# Mutating a nanobody against a Parcubacteria transcriptional regulator

The target was a two-component transcriptional regulator of the winged helix family, from the Parcubacteria group.

Target sequence, possibly a single domain: MDKVFVIENDINIAHPLEANLSLNGFNSFIFADGEADEIIQKIISYDPQYIIADLVLPKTNGLELIERIKLNTELTELPVFIFTRVENPLIKSKCLQIGADYYFSSAEISLTDFIEKFKKIIINRKKNNSIC

Starting nanobody, numbered sequentially along the chain: QVKLEESGGGSVQAGGSLRLSCAASGHTSGIISTGWFRQVPGKEREGVARIGALFGSTWYADSVRDRFTISQDNAKNTVYLQMNSLKLEDTAIYYCTLIRKQEENPNSASYVWGQGTQVTVSS

Here is the predicted structure of the unmutated complex.
């Protein structure tokens, strides 16, 4: 069962996200209330296949956290899915510049639609790997 | 197109220091990070140090932490690796690498590799 590390501090988003992931056959771990190094250590310990991340975090800069994740050679290949209320086009551009793989605005897409797109992306990535 | 030019390699006695440079030229937009891998012939490449283009965050392999320092000079499109307290096991070919977004598919990233520079540490 694939594992998803969820970096989301708002329980009104994190809990429904965890429930939807469980219903769709994923294990998940939610953690966002820490400095960047602490979050990264928990990602390493959990050993996930995917990361879903918000940018608005209580103790760390979300963009800088993504940059640090992508710099770590153990983590750089993990797909990072941004799911955030932040709608600023400059922030989206910076996320993609620092190596985030996908960006979704919660103001533009519902949680249910996000999970459906997440699942489709993962299925396609697995099919492409099998063909190779 | 981006091209990487490495310099600063060579031979040094154990305990000594070297400073590697990696200058990027050509189409340098879209750079995500720059860093160094090393390879002992016949073994797999291993990451050494990396630096992020936007925030300047750094990452170091455990084997070099506190001995090596990566830095960047964005005005010169150059990244430096200061290698102090060198050990015999640091002997390897050091490759500058750069990760950038592809212009045709911005959700996809690609590696650019330098030609490598030899670092030899002797007793």
């Amino acid at each position: 069962m694939d594992k998803v590390f969820v970096i989301e501090n708002d329980i009104n988003i994190a809990h429904p996200l965890e429930a939807n992931l469980s219903l769709n056959g994923f294990n998940s771990f939610i953690f966002a209330d820490g400095e960047a190094d602490e979050i990264i250590q928990k990602i390493i310990s959990y050993d996930p296949q995917y990361i879903i991340a918000d940018l608005v975090l209580p103790k760390t800069n979300g963009l800088e956290l993504i940059e640090r994740i992508k710099l770590n050679t153990e983590l750089t290949e993990l797909p990072v899915f941004i799911f955030t209320r932040v709608e600023n086009p400059l922030i989206k551009s910076k996320c993609l510049q620092i190596g985030a793989d996908y960006y979704f605005s919660s103001a533009e897409i519902s949680l249910t639609d996000f999970i459906e797109k997440f699942k489709k992306i993962i299925i396609n990535r697995k099919k492409n790997n099998s063909i190779c | 197109q981006v091209k990487l030019e490495e310099s600063g390699g060579g031979s040094v006695q154990a305990g000594g220091s070297l400073r590697l440079s990696c200058a990027a030229s050509g189409h340098t937009s879209g750079i995500i990070s720059t860093g160094w891998f090393r390879q002992v012939p016949g073994k797999e490449r291993e990451g050494v140090a990396r630096i992020g283009a936007l925030f300047g965050s750094t990452w170091y392999a455990d084997s070099v932490r506190d001995r090596f320092t990566i830095s960047q000079d964005n005005a010169k499109n150059t990244v430096y690796l200061q290698m102090n307290s060198l050990k015999l096991e640091d002997t390897a070919i050091y490759y500058c690498t750069l990760i950038r977004k592809q212009e045709e598919n911005p959700n996809s990233a690609s590696y650019v590799w330098g030609q490598g520079t030899q670092v030899t540490v002797s007793s």

All structures and outcomes here were computed predictions, with nothing measured in the lab.

## Design 1: G52T and F55L

It seemed that G52T with F55L left predicted affinity far lower. In the binder's CDR2, Gly52 had grazed target Glu67 and Leu71, while Phe55 had rested on Leu63, Glu64 and Glu67. The variant could not be placed reliably, so neither mutation could be singled out, and the starting nanobody remained the running best.

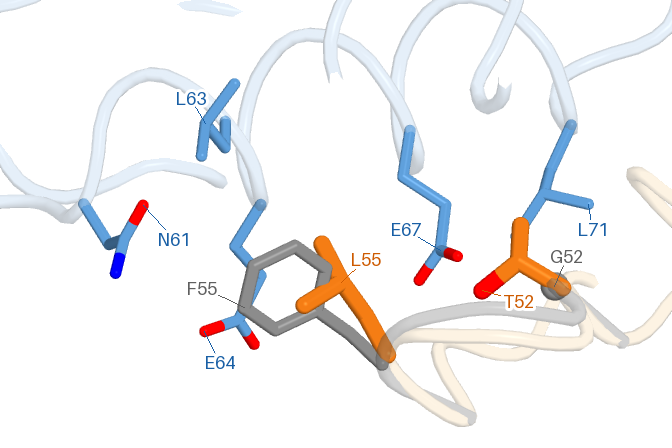
G52T and F55L overlaid on the earlier pose, with old side chains gray, new ones orange, and target residues including Leu63, Glu67 and Leu71 blue. Dashes in these pictures mark polar contacts in a single prediction; only those that persist from model to model count as bonds in the text.

## Design 2: S33N and W59D

In this model, S33N with W59D appeared to leave the nanobody much worse at binding. Binder Asn33 gained a hydrogen bond to the target's Lys70 backbone and packing against Leu71. However, binder Trp59 had covered target Leu71, Asn72 and Thr73, and aspartate only skimmed the first two. Trading a broad ring for a small charged group probably outweighed the gain.

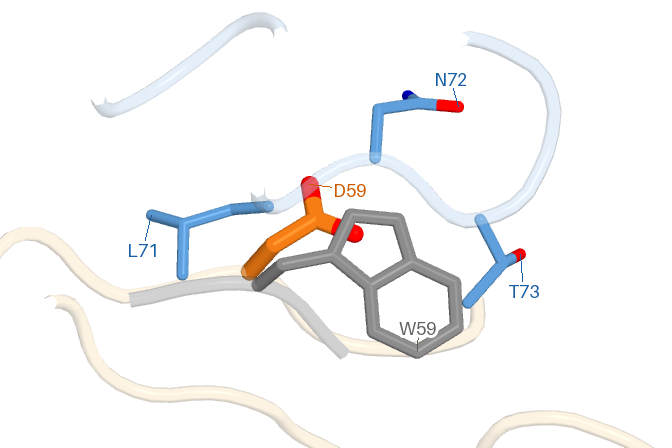
W59D beside target Leu71, Asn72 and Thr73.

## Design 3: I51V, G52K and W59Y

Versus the running best, the variant with I51V, G52K and W59Y was predicted to be much the weaker binder. All three original residues had met target Leu71, though only Trp59 did so substantially. No dependable pose emerged, leaving no new contacts to explain the loss.

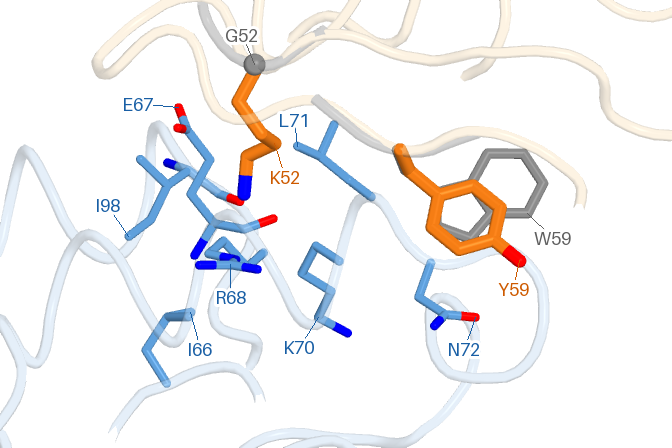
W59Y and G52K overlaid on the earlier pose, near target Glu67, Leu71 and Asn72.

## Design 4: I99R

Predicted affinity after I99R improved, and this design became the running best. Ile99, in the binder's CDR3, had made no persistent contact, whereas the longer arginine reached target Thr76. Binder Arg50 also gained a hydrogen bond to Thr76 and packing against Thr73. These additions apparently outweighed the cost of bringing a positive charge near target Lys70.

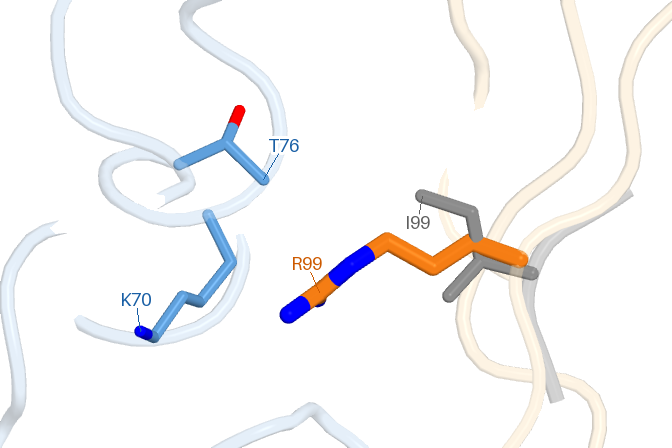
I99R with target Lys70 and Thr76.

## Design 5: S29F and N107H

Binding was modelled for S29F with N107H, which neither helped nor hurt appreciably, so the running best stood. Binder position 29 made no steady contact in either form. Binder Asn107 had hydrogen-bonded to the target's Asp101 backbone and leaned on Tyr102, while histidine merely brushed Arg125. That suggested the asparagine's contacts were dispensable here.

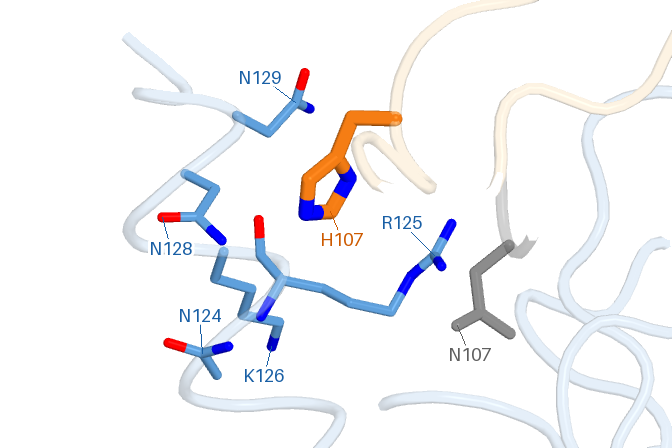
N107H near target Arg125 and Asn128, with the old binder superimposed on the new pose.

## Design 6: L54K, T58F and K101L

The computed effect of L54K, T58F and K101L on binding was strongly negative. Binder Lys54 kept the backbone hydrogen bond to target Glu67 and contact with Ile98, but lost Lys94, plausibly through charge repulsion. Binder Leu101 lay against target Gln97, giving up the lysine's contact with Gly99 and hydrogen bond to the Ala100 backbone. Binder position 58 stayed marginal. Either loss could have mattered.

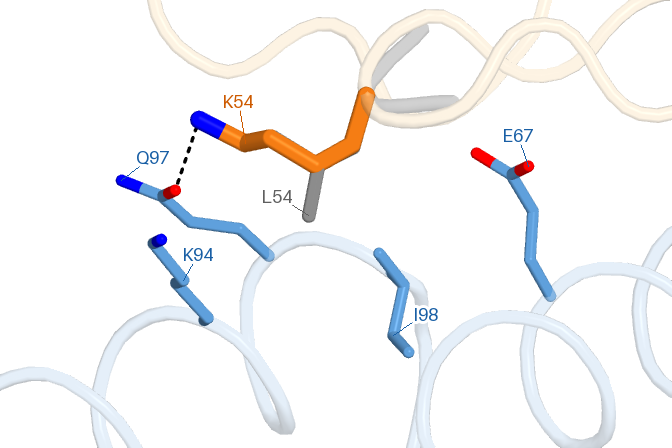
L54K among target Glu67, Lys94, Gln97 and Ile98.

## Design 7: A53G and N107I

A53G with N107I seemed to leave predicted affinity lower. Binder position 53 still only grazed target Glu67, and Ile107 exchanged target Asp101 and Tyr102 for Arg125. Although binder Arg99 gained a hydrogen bond to target Thr76, binder Arg50 lost its bonds to Thr76 and the Leu71 backbone, along with its Thr73 contact. That indirect disturbance may have been the greater cost.

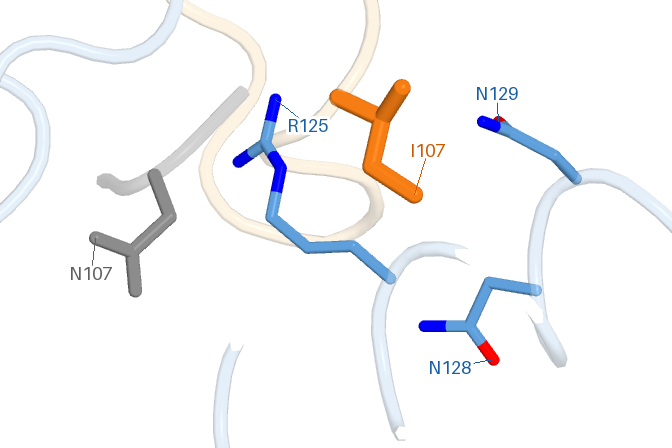
N107I near target Arg125, Asn128 and Asn129, with the old binder superimposed on the new pose.

## Design 8: R99S

In the model, R99S appeared to make the nanobody worse at binding. Serine fell short of target Thr76, and two hydrogen bonds disappeared elsewhere: binder Arg50 to target Thr76, and binder Lys101 to the target's Ala100 backbone. The arginine's reach thus seemed worth more than relief from the like charge of target Lys70.

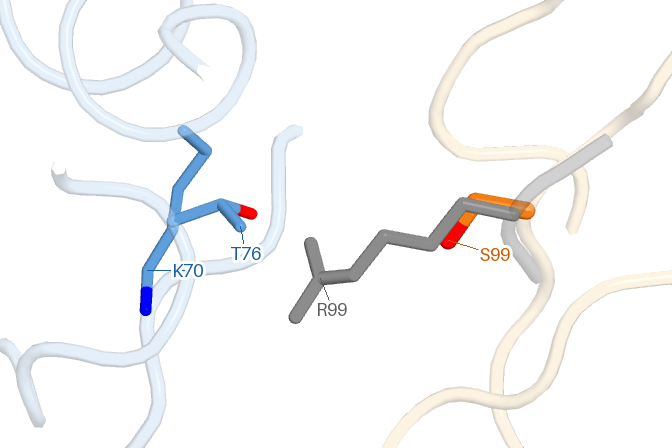
R99S with target Lys70 and Thr76.

## Design 9: S57A, N107Y and Y111D

Against the running best, the variant carrying S57A, N107Y and Y111D was expected to be the weaker binder. Binder Ser57 had bonded to target Glu67 through both backbone and hydroxyl; alanine kept only the backbone bond, though neighbouring Gly56 added one. Binder Tyr107 moved to target Leu96, Asp111 lost a faint contact with target Thr76 and Glu77, and binder Arg50 released Thr73 and Thr76. The missing hydroxyl was one plausible cause among several.

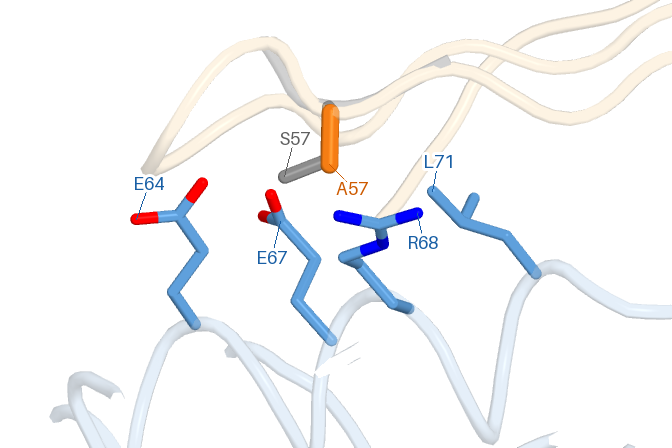
S57A beside target Glu64, Glu67, Arg68 and Leu71.

## Design 10: I32F and G52N

Computed affinity after I32F and G52N was sharply reduced. Binder Ile32 had sat against target Ile98 and Gly99, and binder Gly52 beside Glu67 and Leu71. Both mutations added bulk, so crowding was conceivable, but there was no trustworthy pose to confirm it.

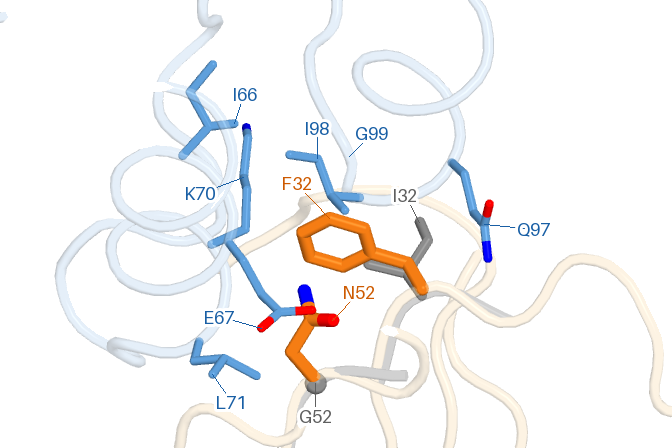
I32F and G52N overlaid on the earlier pose, near target Glu67, Leu71, Ile98 and Gly99.

## Design 11: G52A and Y111R

Binding was predicted for G52A with Y111R, which hurt it badly. Again the complex was uncertain. Binder Tyr111 had made only glancing contact with target Thr76 and Glu77, and suspicion fell on the recurring loss of binder Gly52. Perhaps even a methyl group was too much there, although Y111R could have contributed.

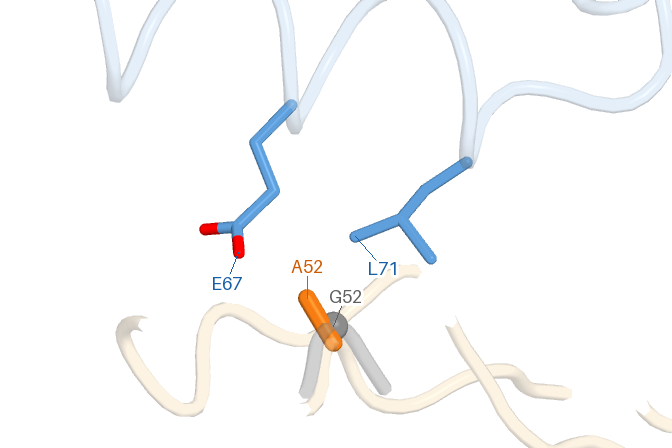
G52A beside target Glu67 and Leu71.

## Design 12: G52R

The effect of G52R alone on predicted binding was severely negative. This single mutation was enough to leave no credible pose. Binder Gly52's light contact with target Glu67 and Leu71 probably reflected a close approach with no room for a side chain. Alternatively, CDR2 may have needed backbone angles that only glycine adopts easily.

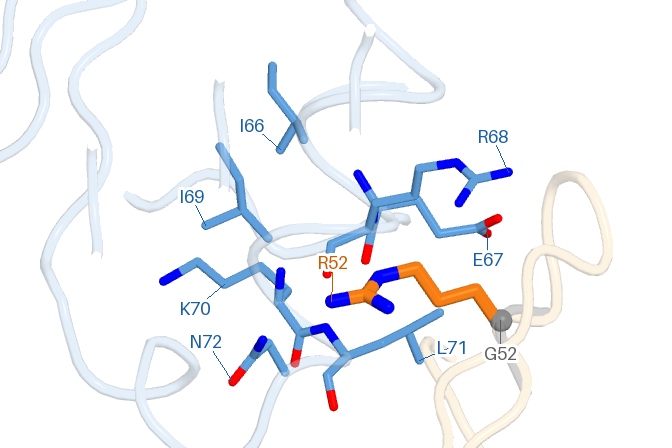
G52R overlaid on the earlier pose, along target Ile66 through Asn72.

## Design 13: R50S, G52L and S57M

Together, R50S, G52L and S57M seemed to leave modelled affinity far lower. They removed the binder side chains that had hydrogen-bonded to target Glu67, Thr76 and the Leu71 backbone, and the nanobody found no reliable placement. Since binder Gly52 was also replaced, the cost of losing Arg50 or Ser57 could not be separated out.

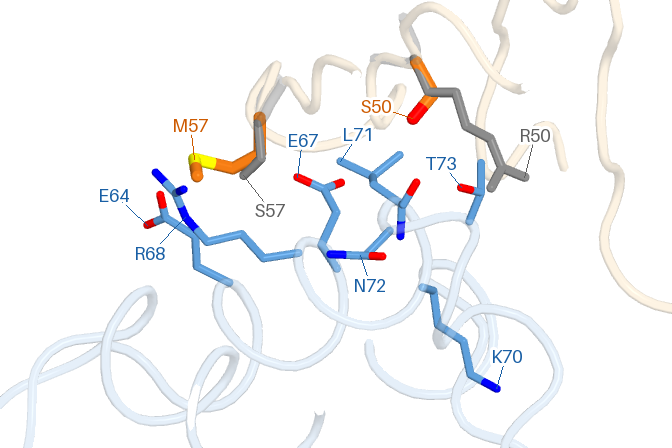
R50S and S57M overlaid on the earlier pose, near target Glu67, Arg68, Leu71 and Thr73.

## Design 14: L54I

In this model, L54I appeared to leave the nanobody no better or worse at binding, and it was not kept. Binder Ile54 preserved the backbone bond to target Glu67 and contact with Ile98, while exchanging Lys94 for Gln97. The site evidently tolerated a differently branched aliphatic side chain.

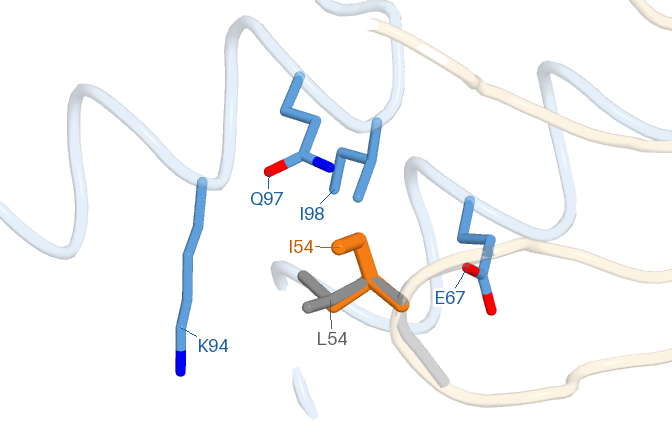
L54I among target Glu67, Lys94, Gln97 and Ile98.

## Design 15: L54V and F55L

Versus the running best, the variant with L54V and F55L was predicted to be the stronger binder, and both mutations were carried forward. Binder Val54 touched target Lys94, Gln97 and Ile98 together, while Leu55 kept the phenylalanine's partners and added target Ile98. Binder Gly56 gained a backbone bond to Glu67, although Arg50 slipped off target Thr73.

The smaller pair may have let CDR2 settle more snugly, but neither mutation was tested alone. Leucine's acceptance here also pointed to G52T as the likelier problem in design 1.

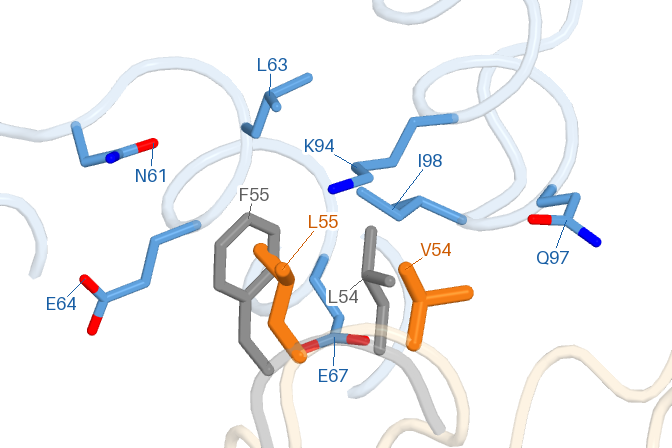
L54V and F55L with target Leu63, Glu64, Glu67, Lys94, Gln97 and Ile98.

## Design 16: A53R, S108F and Y111F

Predicted affinity after A53R, S108F and Y111F improved, making this the running best. Binder Ser108 had lacked a steady partner, whereas phenylalanine lay against target Arg125 and Asn128, and the binder's Asn107 backbone gained a bond to Arg125. Binder Phe111 gave up the hydrogen bond that tyrosine had by then formed with target Glu77, and rested on Thr76.

Binder Arg99 now formed a salt bridge with Glu77 and no longer sat close to target Lys70, perhaps because removing the hydroxyl freed the carboxylate. Binder Arg53, like alanine, hardly met target Glu67. No single mutation could be given the credit.

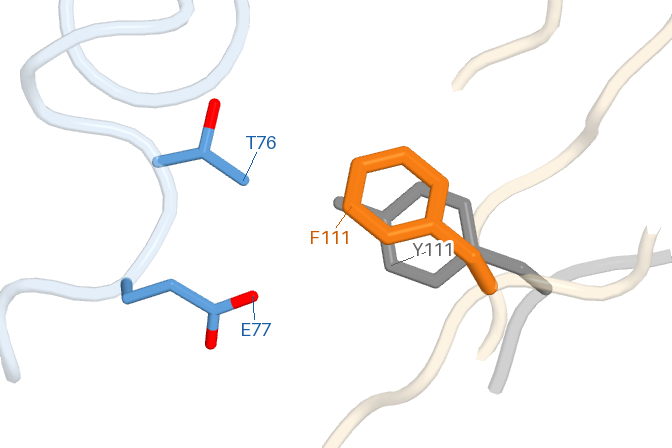
Y111F beside target Thr76 and Glu77.

## The overall best and what the target wanted

Design 16 was the overall best, combining A53R, L54V, F55L, I99R, S108F and Y111F. It was predicted to bind far better than the starting nanobody, with a confidently modelled interface.

Final sequence: QVKLEESGGGSVQAGGSLRLSCAASGHTSGIISTGWFRQVPGKEREGVARIGRVLGSTWYADSVRDRFTISQDNAKNTVYLQMNSLKLEDTAIYYCTLRRKQEENPNFASFVWGQGTQVTVSS

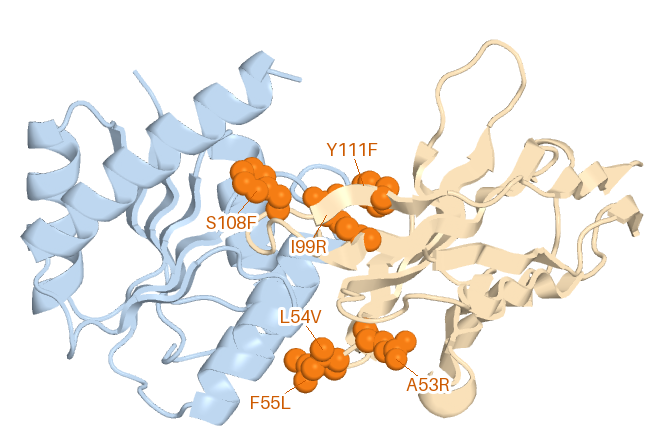
The whole final complex, with the target pale blue, the binder pale orange and side chains that differ from the start as orange spheres.

The predictions favored an interface built on CDR2, with the backbone of binder residues 54 to 57 and the Ser57 hydroxyl bonding to target Glu67. Compact aliphatic side chains at binder positions 54 and 55 suited the patch around target Leu63 and Ile98. Binder Trp59 supplied a broad ring over target Leu71 to Thr73, and binder Arg50 supplied hydrogen bonds to Thr76 and the Leu71 backbone.

In CDR3, they favored a long, positive side chain at 99, reaching target Thr76 and Glu77. The best design also kept Lys101 bonded to the target backbone and placed phenylalanines at 108 and 111, against target Arg125 and Thr76 respectively, though those rings were only tested as part of a group.

Above all, the predictions favored keeping binder Gly52, since every design that replaced it fared far worse. Less certainly, because the mutations came in combinations, they argued against lysine at 54, aspartate at 59, and removing the hydrogen-bonding side chains at binder positions 50, 57 and 101.